Stepwise changes to a minibinder against a Roseobacteraceae acyltransferase

The target is an acyltransferase from Roseobacteraceae, possibly a single domain of the enzyme.

Target sequence: MTLGAGSQISPTTSFANPERITAGRGLHLGAESTLWAGPAFGAIHIGNDVLMGPSVLVTAANYRFNDGQPVTSQAMDEADVVIGDDVWLGARALVMPGVTIGDGAIIAAGAVVTKDIPAFAIAAGVPAKVVGERRLESA

Starting minibinder: DEKRKDYNLFIKLTEDGLIIRAYPKGAGYDRDAEDAIKIVVYESEGGGVEIDVNDDDEVYEVTPEELREFLEKKVIPKQAEIIMWFVEQFLNR

Folding the sequences together gives this model.
Amino acid sequence: MTLGAGSQISPTTSFANPERITAGRGLHLGAESTLWAGPAFGAIHIGNDVLMGPSVLVTAANYRFNDGQPVTSQAMDEADVVIGDDVWLGARALVMPGVTIGDGAIIAAGAVVTKDIPAFAIAAGVPAKVVGERRLESA
Amino acid sequence: DEKRKDYNLFIKLTEDGLIIRAYPKGAGYDRDAEDAIKIVVYESEGGGVEIDVNDDDEVYEVTPEELREFLEKKVIPKQAEIIMWFVEQFLNR
Repeated sequence: MTLGAGSQISPTTSFANPERITAGRGLHLGAESTLWAGPAFGAIHIGNDVLMGPSVLVTAANYRFNDGQPVTSQAMDEADVVIGDDVWLGARALVMPGVTIGDGAIIAAGAVVTKDIPAFAIAAGVPAKVVGERRLESA
Repeated sequence: DEKRKDYNLFIKLTEDGLIIRAYPKGAGYDRDAEDAIKIVVYESEGGGVEIDVNDDDEVYEVTPEELREFLEKKVIPKQAEIIMWFVEQFLNR
């Protein structure tokens, strides 16, 4: 796992296959949060200045369930998760494999993100949907 | 004459240390898999840091240098580097 300067990882956090996890500077990973990269190739890429609240789950892998065998005997599907810069993931948010969350996005607490979230979007719910846009003061 | 393996790694930061589990590929996350490795890093009553390795149903205490040598024989280089990185963060607290 690669972490940029100023990153803070809270106690009771868990990591799977951390050699496939990268984060830029200033990651704040809240307590009880979990980053699960895939066993073969599924990676988690996190940009700069990302805030993850408590009990967030990000996974780059899921078990298959349709090959005619018990689910515990099936292989995993893996797909990268990409989280941009300046993203806030609220407490208990879940991010599924293959999702890209654009720069500046806000993910509400308890949201289950199954699809890409545009930059600066505010997304909420199960499954998460865009419910607004982050406002930036600028010239 | 041991071969280095690419494992499925699980690392949990606890309040008092680290738990590292390495599962053979293809076994899923079966804690009872025959070739699974468990490493526990914790503070002892005397204020020092203890490292226990559970390999092939044997549990034994190691120094950080002995852990590095063990990993260099057992896991691929990238995984050895990552495990030692986590261990060193705890040792430098």

All complex structures and effects on binding described here are computed, not measured.

Trial 1 applies L9V+F10A+K12F to the starting design, and the predicted effect is strongly negative. All three positions lie on the binder's first strand. In the starting design, L9 forms backbone hydrogen bonds with target N17 and rests against target P18, F10 covers target A16, and K12 only grazes target T13 and S14. The variant cannot be placed on the target with confidence, so its contacts are unknown. Shortening two neighbouring hydrophobic side chains may leave the strand poorly supported. The starting design remains the running best.

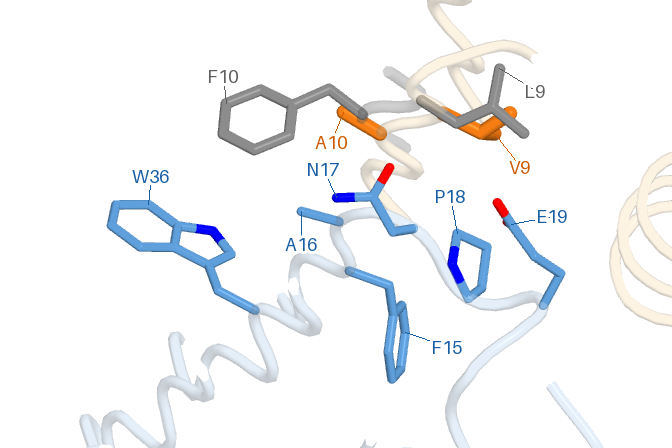
L9V and F10A beside target F15, A16, N17, P18, E19 and W36, with old side chains in gray, new ones in orange and target residues in blue. Here and below, any dashes link polar atoms that lie close in one sampled model; the text goes by what most predictions agree on, which may be fewer bonds.

Trial 2, L9V+K78D, is predicted to weaken binding greatly, and no reliable complex emerges. K78, on the binder's second helix, lies against target E19 and hydrogen-bonds to its backbone. Aspartate is shorter, cannot donate that bond and would bring a negative charge near the glutamate. Valine at binder position 9 may also fall short of target P18. Neither change is kept.

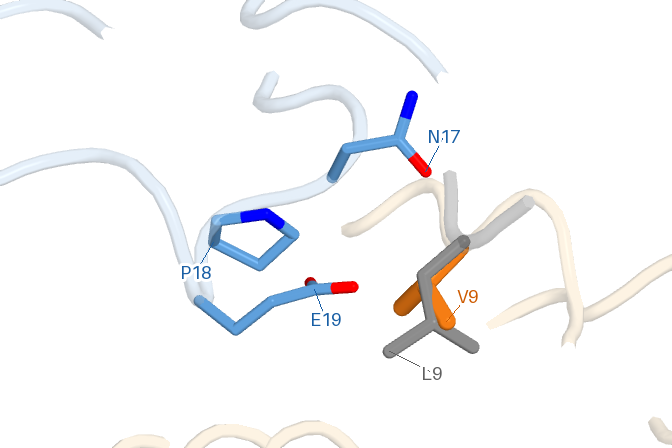
L9V with target N17, P18 and E19.

With F10T+F86Y in trial 3, the modelled interaction gets much weaker and the binder's placement becomes uncertain. F86, on the second helix, sits against a nonpolar patch formed by target M1, F15 and P18. Tyrosine would add a hydroxyl there, perhaps with no partner, while threonine would offer target A16 less hydrophobic surface than binder F10 does. The pair is discarded.

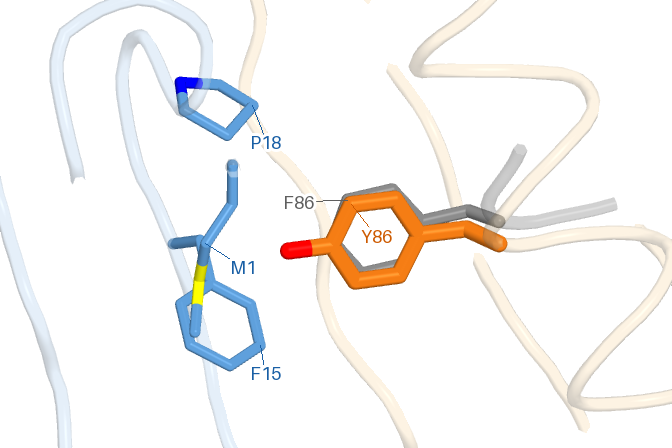
F86Y with target M1, F15 and P18.

Trial 4 combines L9V+F86Y, and the predicted effect is strongly negative, again without a dependable structure. Binder L9 and F86 both touch target P18, so the pair may disturb the packing around this proline from both strand and helix. Since neither change is made alone, their separate costs are unknown. The starting design stays.

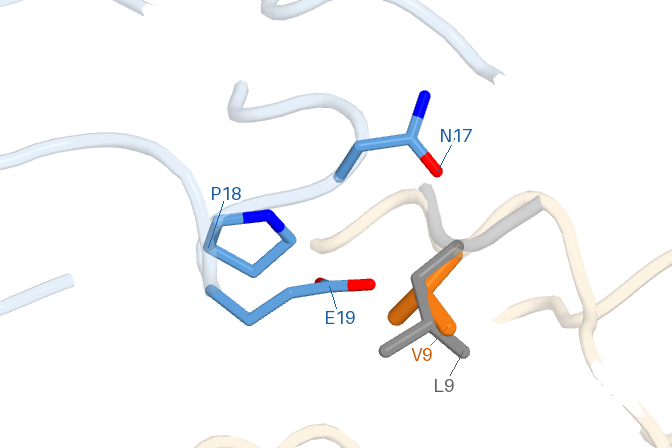
L9V beside target N17, P18 and E19.

In trial 5, D6T+F10I+F86D is predicted to weaken binding sharply. Binder D6 sits in a loop near the like charge of target E19, so a neutral threonine could relieve some repulsion, and isoleucine keeps position 10 hydrophobic. Aspartate at binder position 86, however, would put a charge against the nonpolar patch. That is a likely liability, though the variant has no trustworthy placement with which to check it, and it is dropped.

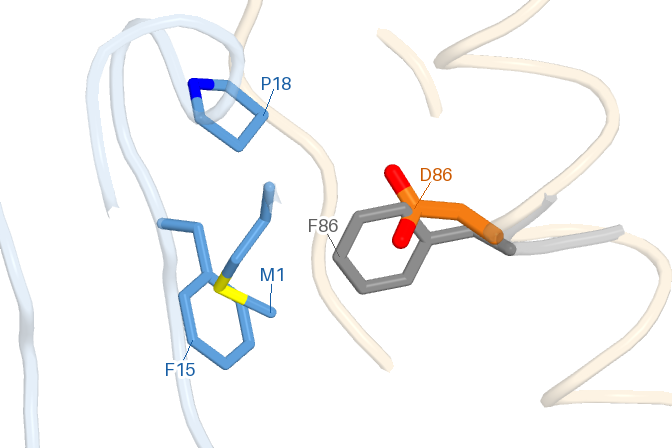
F86D laid onto the earlier design's pose, with target M1, F15 and P18.

Trial 6 introduces I82S+Q89Y on the second helix, and the modelled interaction gets much stronger. Binder I82 packs against target M1, P18 and E19. The smaller serine keeps touching P18 and E19 and adds hydrogen bonds to the backbones of M1 and E19. Binder Q89 has no consistent partner, whereas tyrosine reaches target I9, lying against it and hydrogen-bonding to its backbone.

Contacts elsewhere shift too. Binder K12, L13 and E15 now meet target T12, I9 and P11, respectively, although L13 gives up its backbone pairing with T12. A smaller residue at 82 may let the helix settle while the tyrosine extends the interface, but the gain cannot be divided between them. This variant becomes the running best.

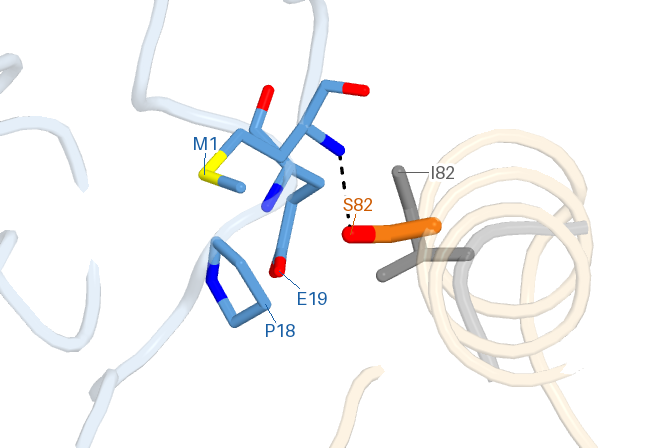
I82S with target M1, P18 and E19.

The predicted effect of I11L+K12E+S82L, trial 7, is strongly negative, with no credible complex. Binder I11 pairs through its backbone with target F15 and touches P18, and K12 leans on target T12. Leucine lacks the beta-branching that suits a strand, and glutamate reverses the charge at 12. Leucine at binder position 82 restores bulk and removes the hydroxyl, which may undo the fit near target P18 and E19. The running best is unchanged.

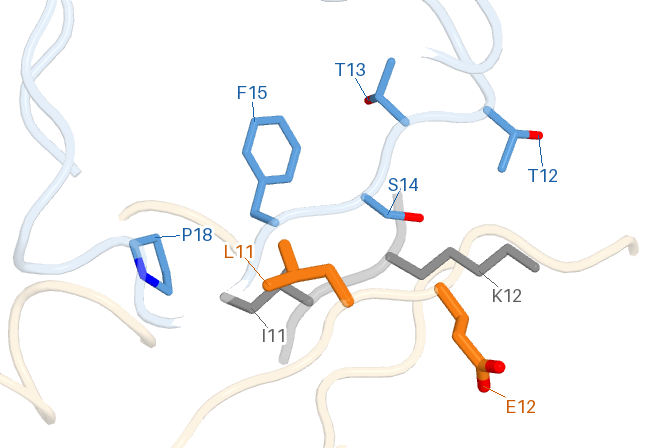
I11L and K12E laid onto the earlier design's pose, with target T12, T13, S14, F15 and P18.

Trial 8 makes T14W+Y89T, which is predicted to weaken binding markedly. Binder T14, on the first strand, only brushes target P11 and T12, and tryptophan makes firmer contact with T12. Threonine at 89, however, loses both the packing and the hydrogen bond to target I9. Binder S82 also loses contact with target P18, and binder W85 with target M1 and I9. The pattern suggests that the tyrosine helps hold this part of the helix against the target. Both changes are set aside.

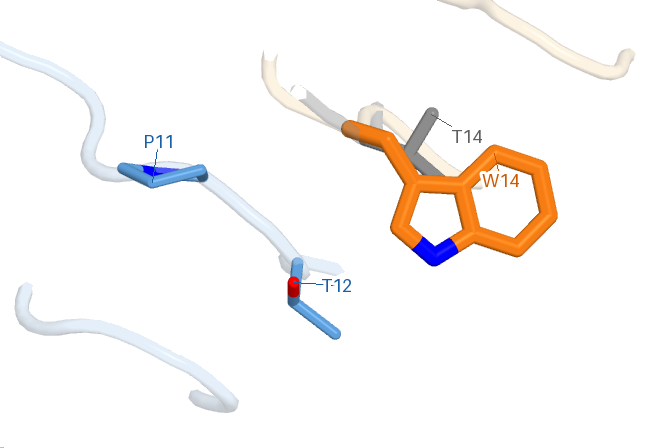
T14W with target P11 and T12.

For L9F+I11Q in trial 9, the modelled interaction gets far weaker, and the binder finds no well-defined position. Binder L9 and I11 pair with the backbones of target N17 and F15, and both side chains touch P18. Phenylalanine may crowd this spot, and glutamine would make it more polar. Backbone bonds need no particular side chain, but they plausibly depend on the packing that holds the strand in place. The variant is not retained.

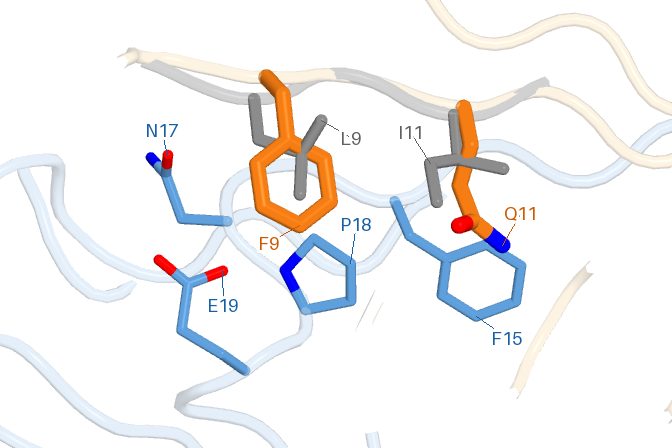
L9F and I11Q with target F15, N17, P18 and E19.

Trial 10, F10W+L13D+F86L, has a large negative predicted effect and yields no reliable structure. Binder L13 pairs with the backbone of target T13 and lies against target I9. Aspartate favors strands poorly and would set a charge beside that isoleucine. The other changes add bulk over target A16 and reduce it against target M1, F15 and P18, so the cause is not isolated. None is carried forward.

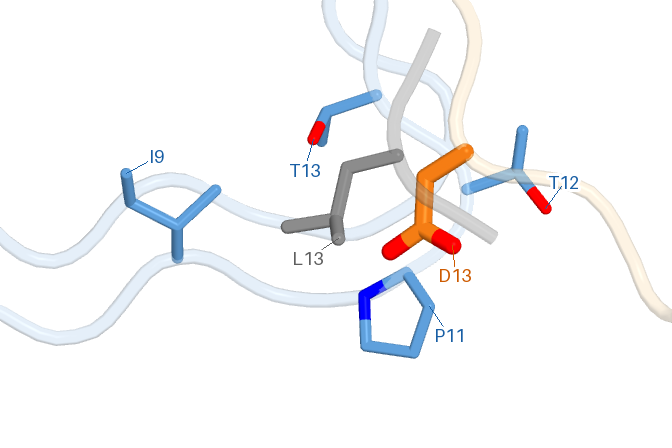
L13D laid onto the earlier design's pose, with target I9, P11, T12 and T13.

In trial 11, E15Q+S82A leaves predicted binding about the same. Glutamine at binder loop position 15 touches target P11 just as glutamate does. Alanine at 82 keeps the contacts with target P18 and E19 but loses the serine's hydrogen bonds. Unless the two changes offset each other, those bonds and the charge at 15 contribute little, and small size is probably what matters at 82. The running best keeps E15 and S82.

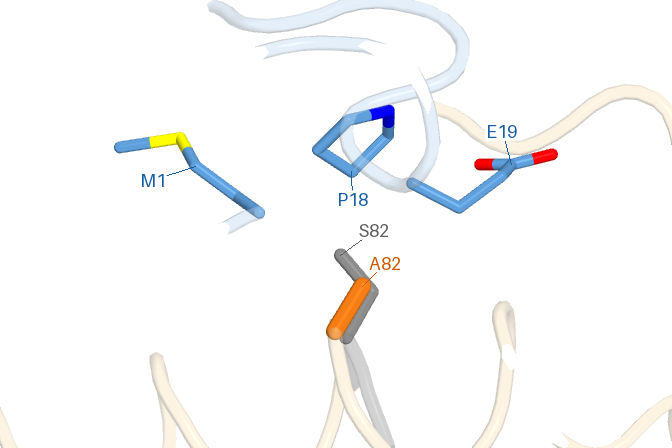
S82A with target M1, P18 and E19.

Trial 12 applies I11V+T14R+W85V, and the predicted effect is positive. Valine at binder position 11 preserves beta-branching and the backbone pairing with target F15, and its side chain now rests on F15 instead of P18. Arginine at 14, like threonine, hardly reaches target P11 and T12. On the helix, W85 packs against target M1, L3 and I9, whereas valine only skims M1 and L3. Binder Y89 gains contact with L3, so removing the large indole may give the tyrosine room, though no single change can be credited. All three enter the new running best.

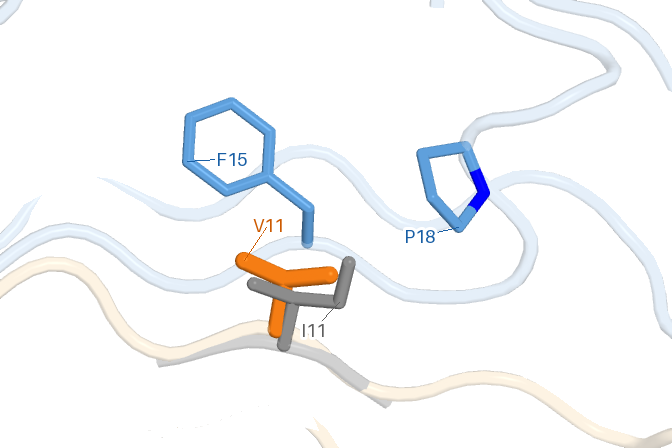
I11V with target F15 and P18.

F10M+V11F+K78S, in trial 13, is predicted to weaken binding substantially. Binder M10 keeps the contact with target A16 and also reaches target W36, while F11 retains the backbone pairing and touches both target F15 and P18. Meanwhile binder F86 loses P18, and S78 scarcely reaches target E19, against which the lysine packs. The new ring at 11 may displace F86, and the short serine may loosen the helix. The added strand contacts evidently do not compensate, and the changes are dropped.

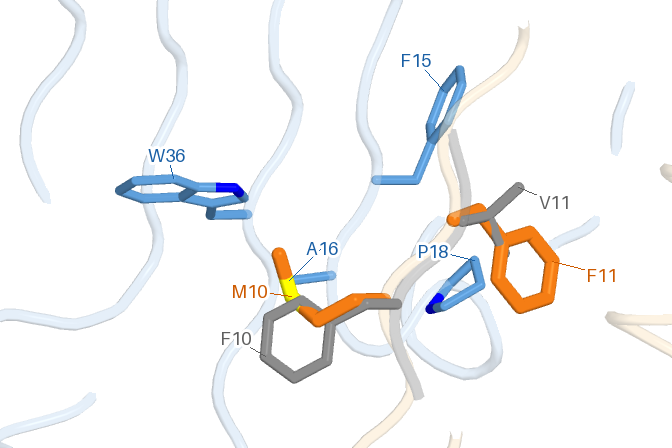
V11F and F10M with target F15, A16, P18 and W36.

With trial 14, K12Y+R14A+Y89F, the modelled interaction gets weaker. Binder Y12 touches target T12 as lysine does, and position 14 remains marginal. Phenylalanine at 89 still lies on target I9 but loses the hydrogen bond to its backbone and the contact with L3. The result is worse even though binder L13 gains packing with target P11 and backbone pairing with T12. This points to a role for the tyrosine hydroxyl, without isolating it. The running best stands.

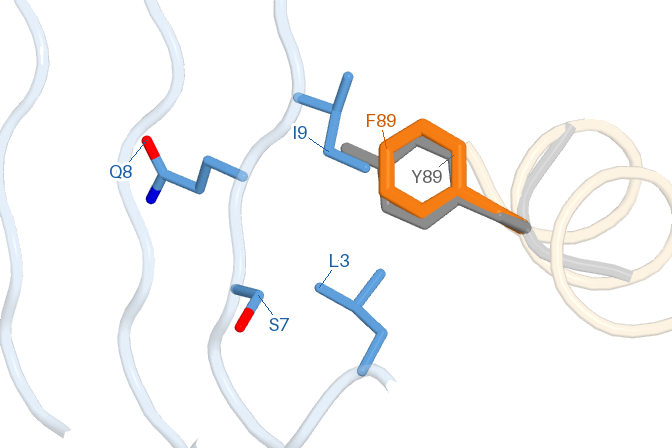
Y89F with target L3, S7, Q8 and I9.

Trial 15 makes Y7F+K78N+Q79N, with a negative predicted effect. Binder loop position 7 only grazes target N17 and E19 with either ring. Binder K78 and Q79 both lie against E19, and Q79 hydrogen-bonds to it. After the changes, N78 has no stable contact and N79 just brushes the glutamate, suggesting that asparagine is too short. Binder V11 also loses its packing on target F15. Binder V85 gains contact with target M1, and binder D6 no longer sits near E19, but these shifts do not make up the loss and the variant is not kept.

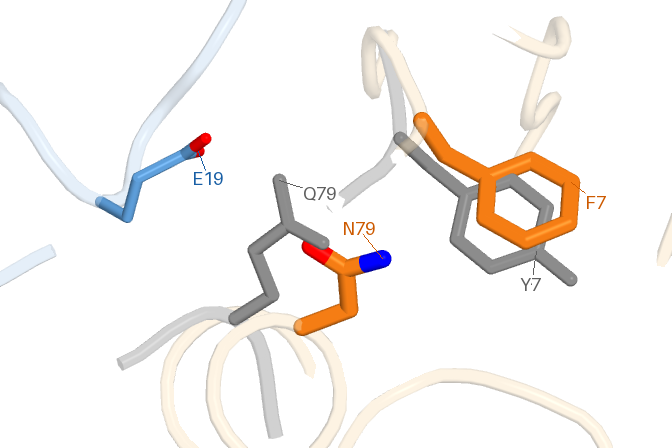
Q79N and Y7F with target E19.

In trial 16, F10L+F86L has essentially no predicted effect. Binder L10 still covers target A16, and L86 keeps target M1 and F15 but not P18. Binder V11 loses its packing on F15, while binder N8 and S82 gain contacts with target P39 and M1, respectively. Neither position seems to require an aromatic ring, which makes F86L a less likely cause of the outcome in trial 10. The running best is retained.

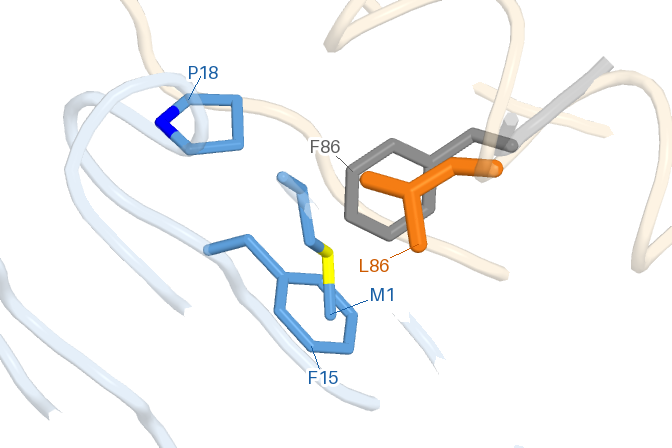
F86L with target M1, F15 and P18.

The best design overall is that of trial 12, carrying I11V+T14R+I82S+W85V+Q89Y. Its interface is modelled with confidence, and it is predicted to bind much more strongly than the starting design.

Final minibinder: DEKRKDYNLFVKLREDGLIIRAYPKGAGYDRDAEDAIKIVVYESEGGGVEIDVNDDDEVYEVTPEELREFLEKKVIPKQAESIMVFVEYFLNR

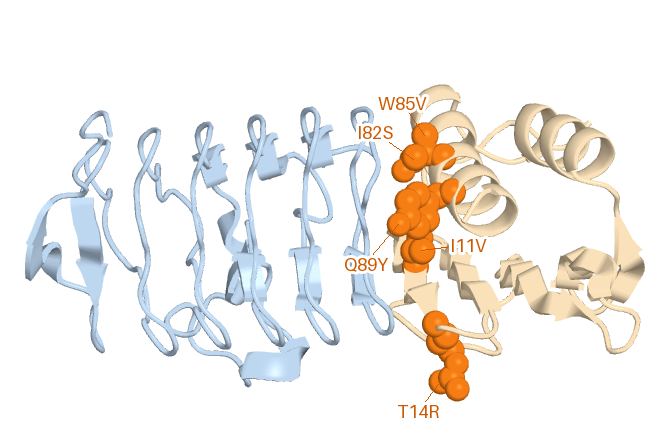
The whole final complex, with the target in pale blue, the binder in pale orange and side chains that differ from the start as orange spheres.

Against this target, the predictions favor a binder strand whose positions 9, 11 and 13 pair with the backbones of target N17, F15 and T13. The preferred side chains are leucine at 9 and 13, beta-branched valine or isoleucine at 11, and phenylalanine or leucine at 10. On the binder's helix, they favor long K78 and Q79 beside target E19, a small serine or alanine at 82, phenylalanine or leucine at 86 against target M1 and F15, and tyrosine at 89 reaching target L3 and I9. Valine suffices at 85, and binder position 14 makes little contact in the best design.

The predictions argue against resizing binder L9, putting bulk at 11 or 82, shortening 78 or 79, placing polar or charged groups at 11, 13 or 86, and replacing Y89. Because every trial combines changes, these preferences are inferred from patterns across variants.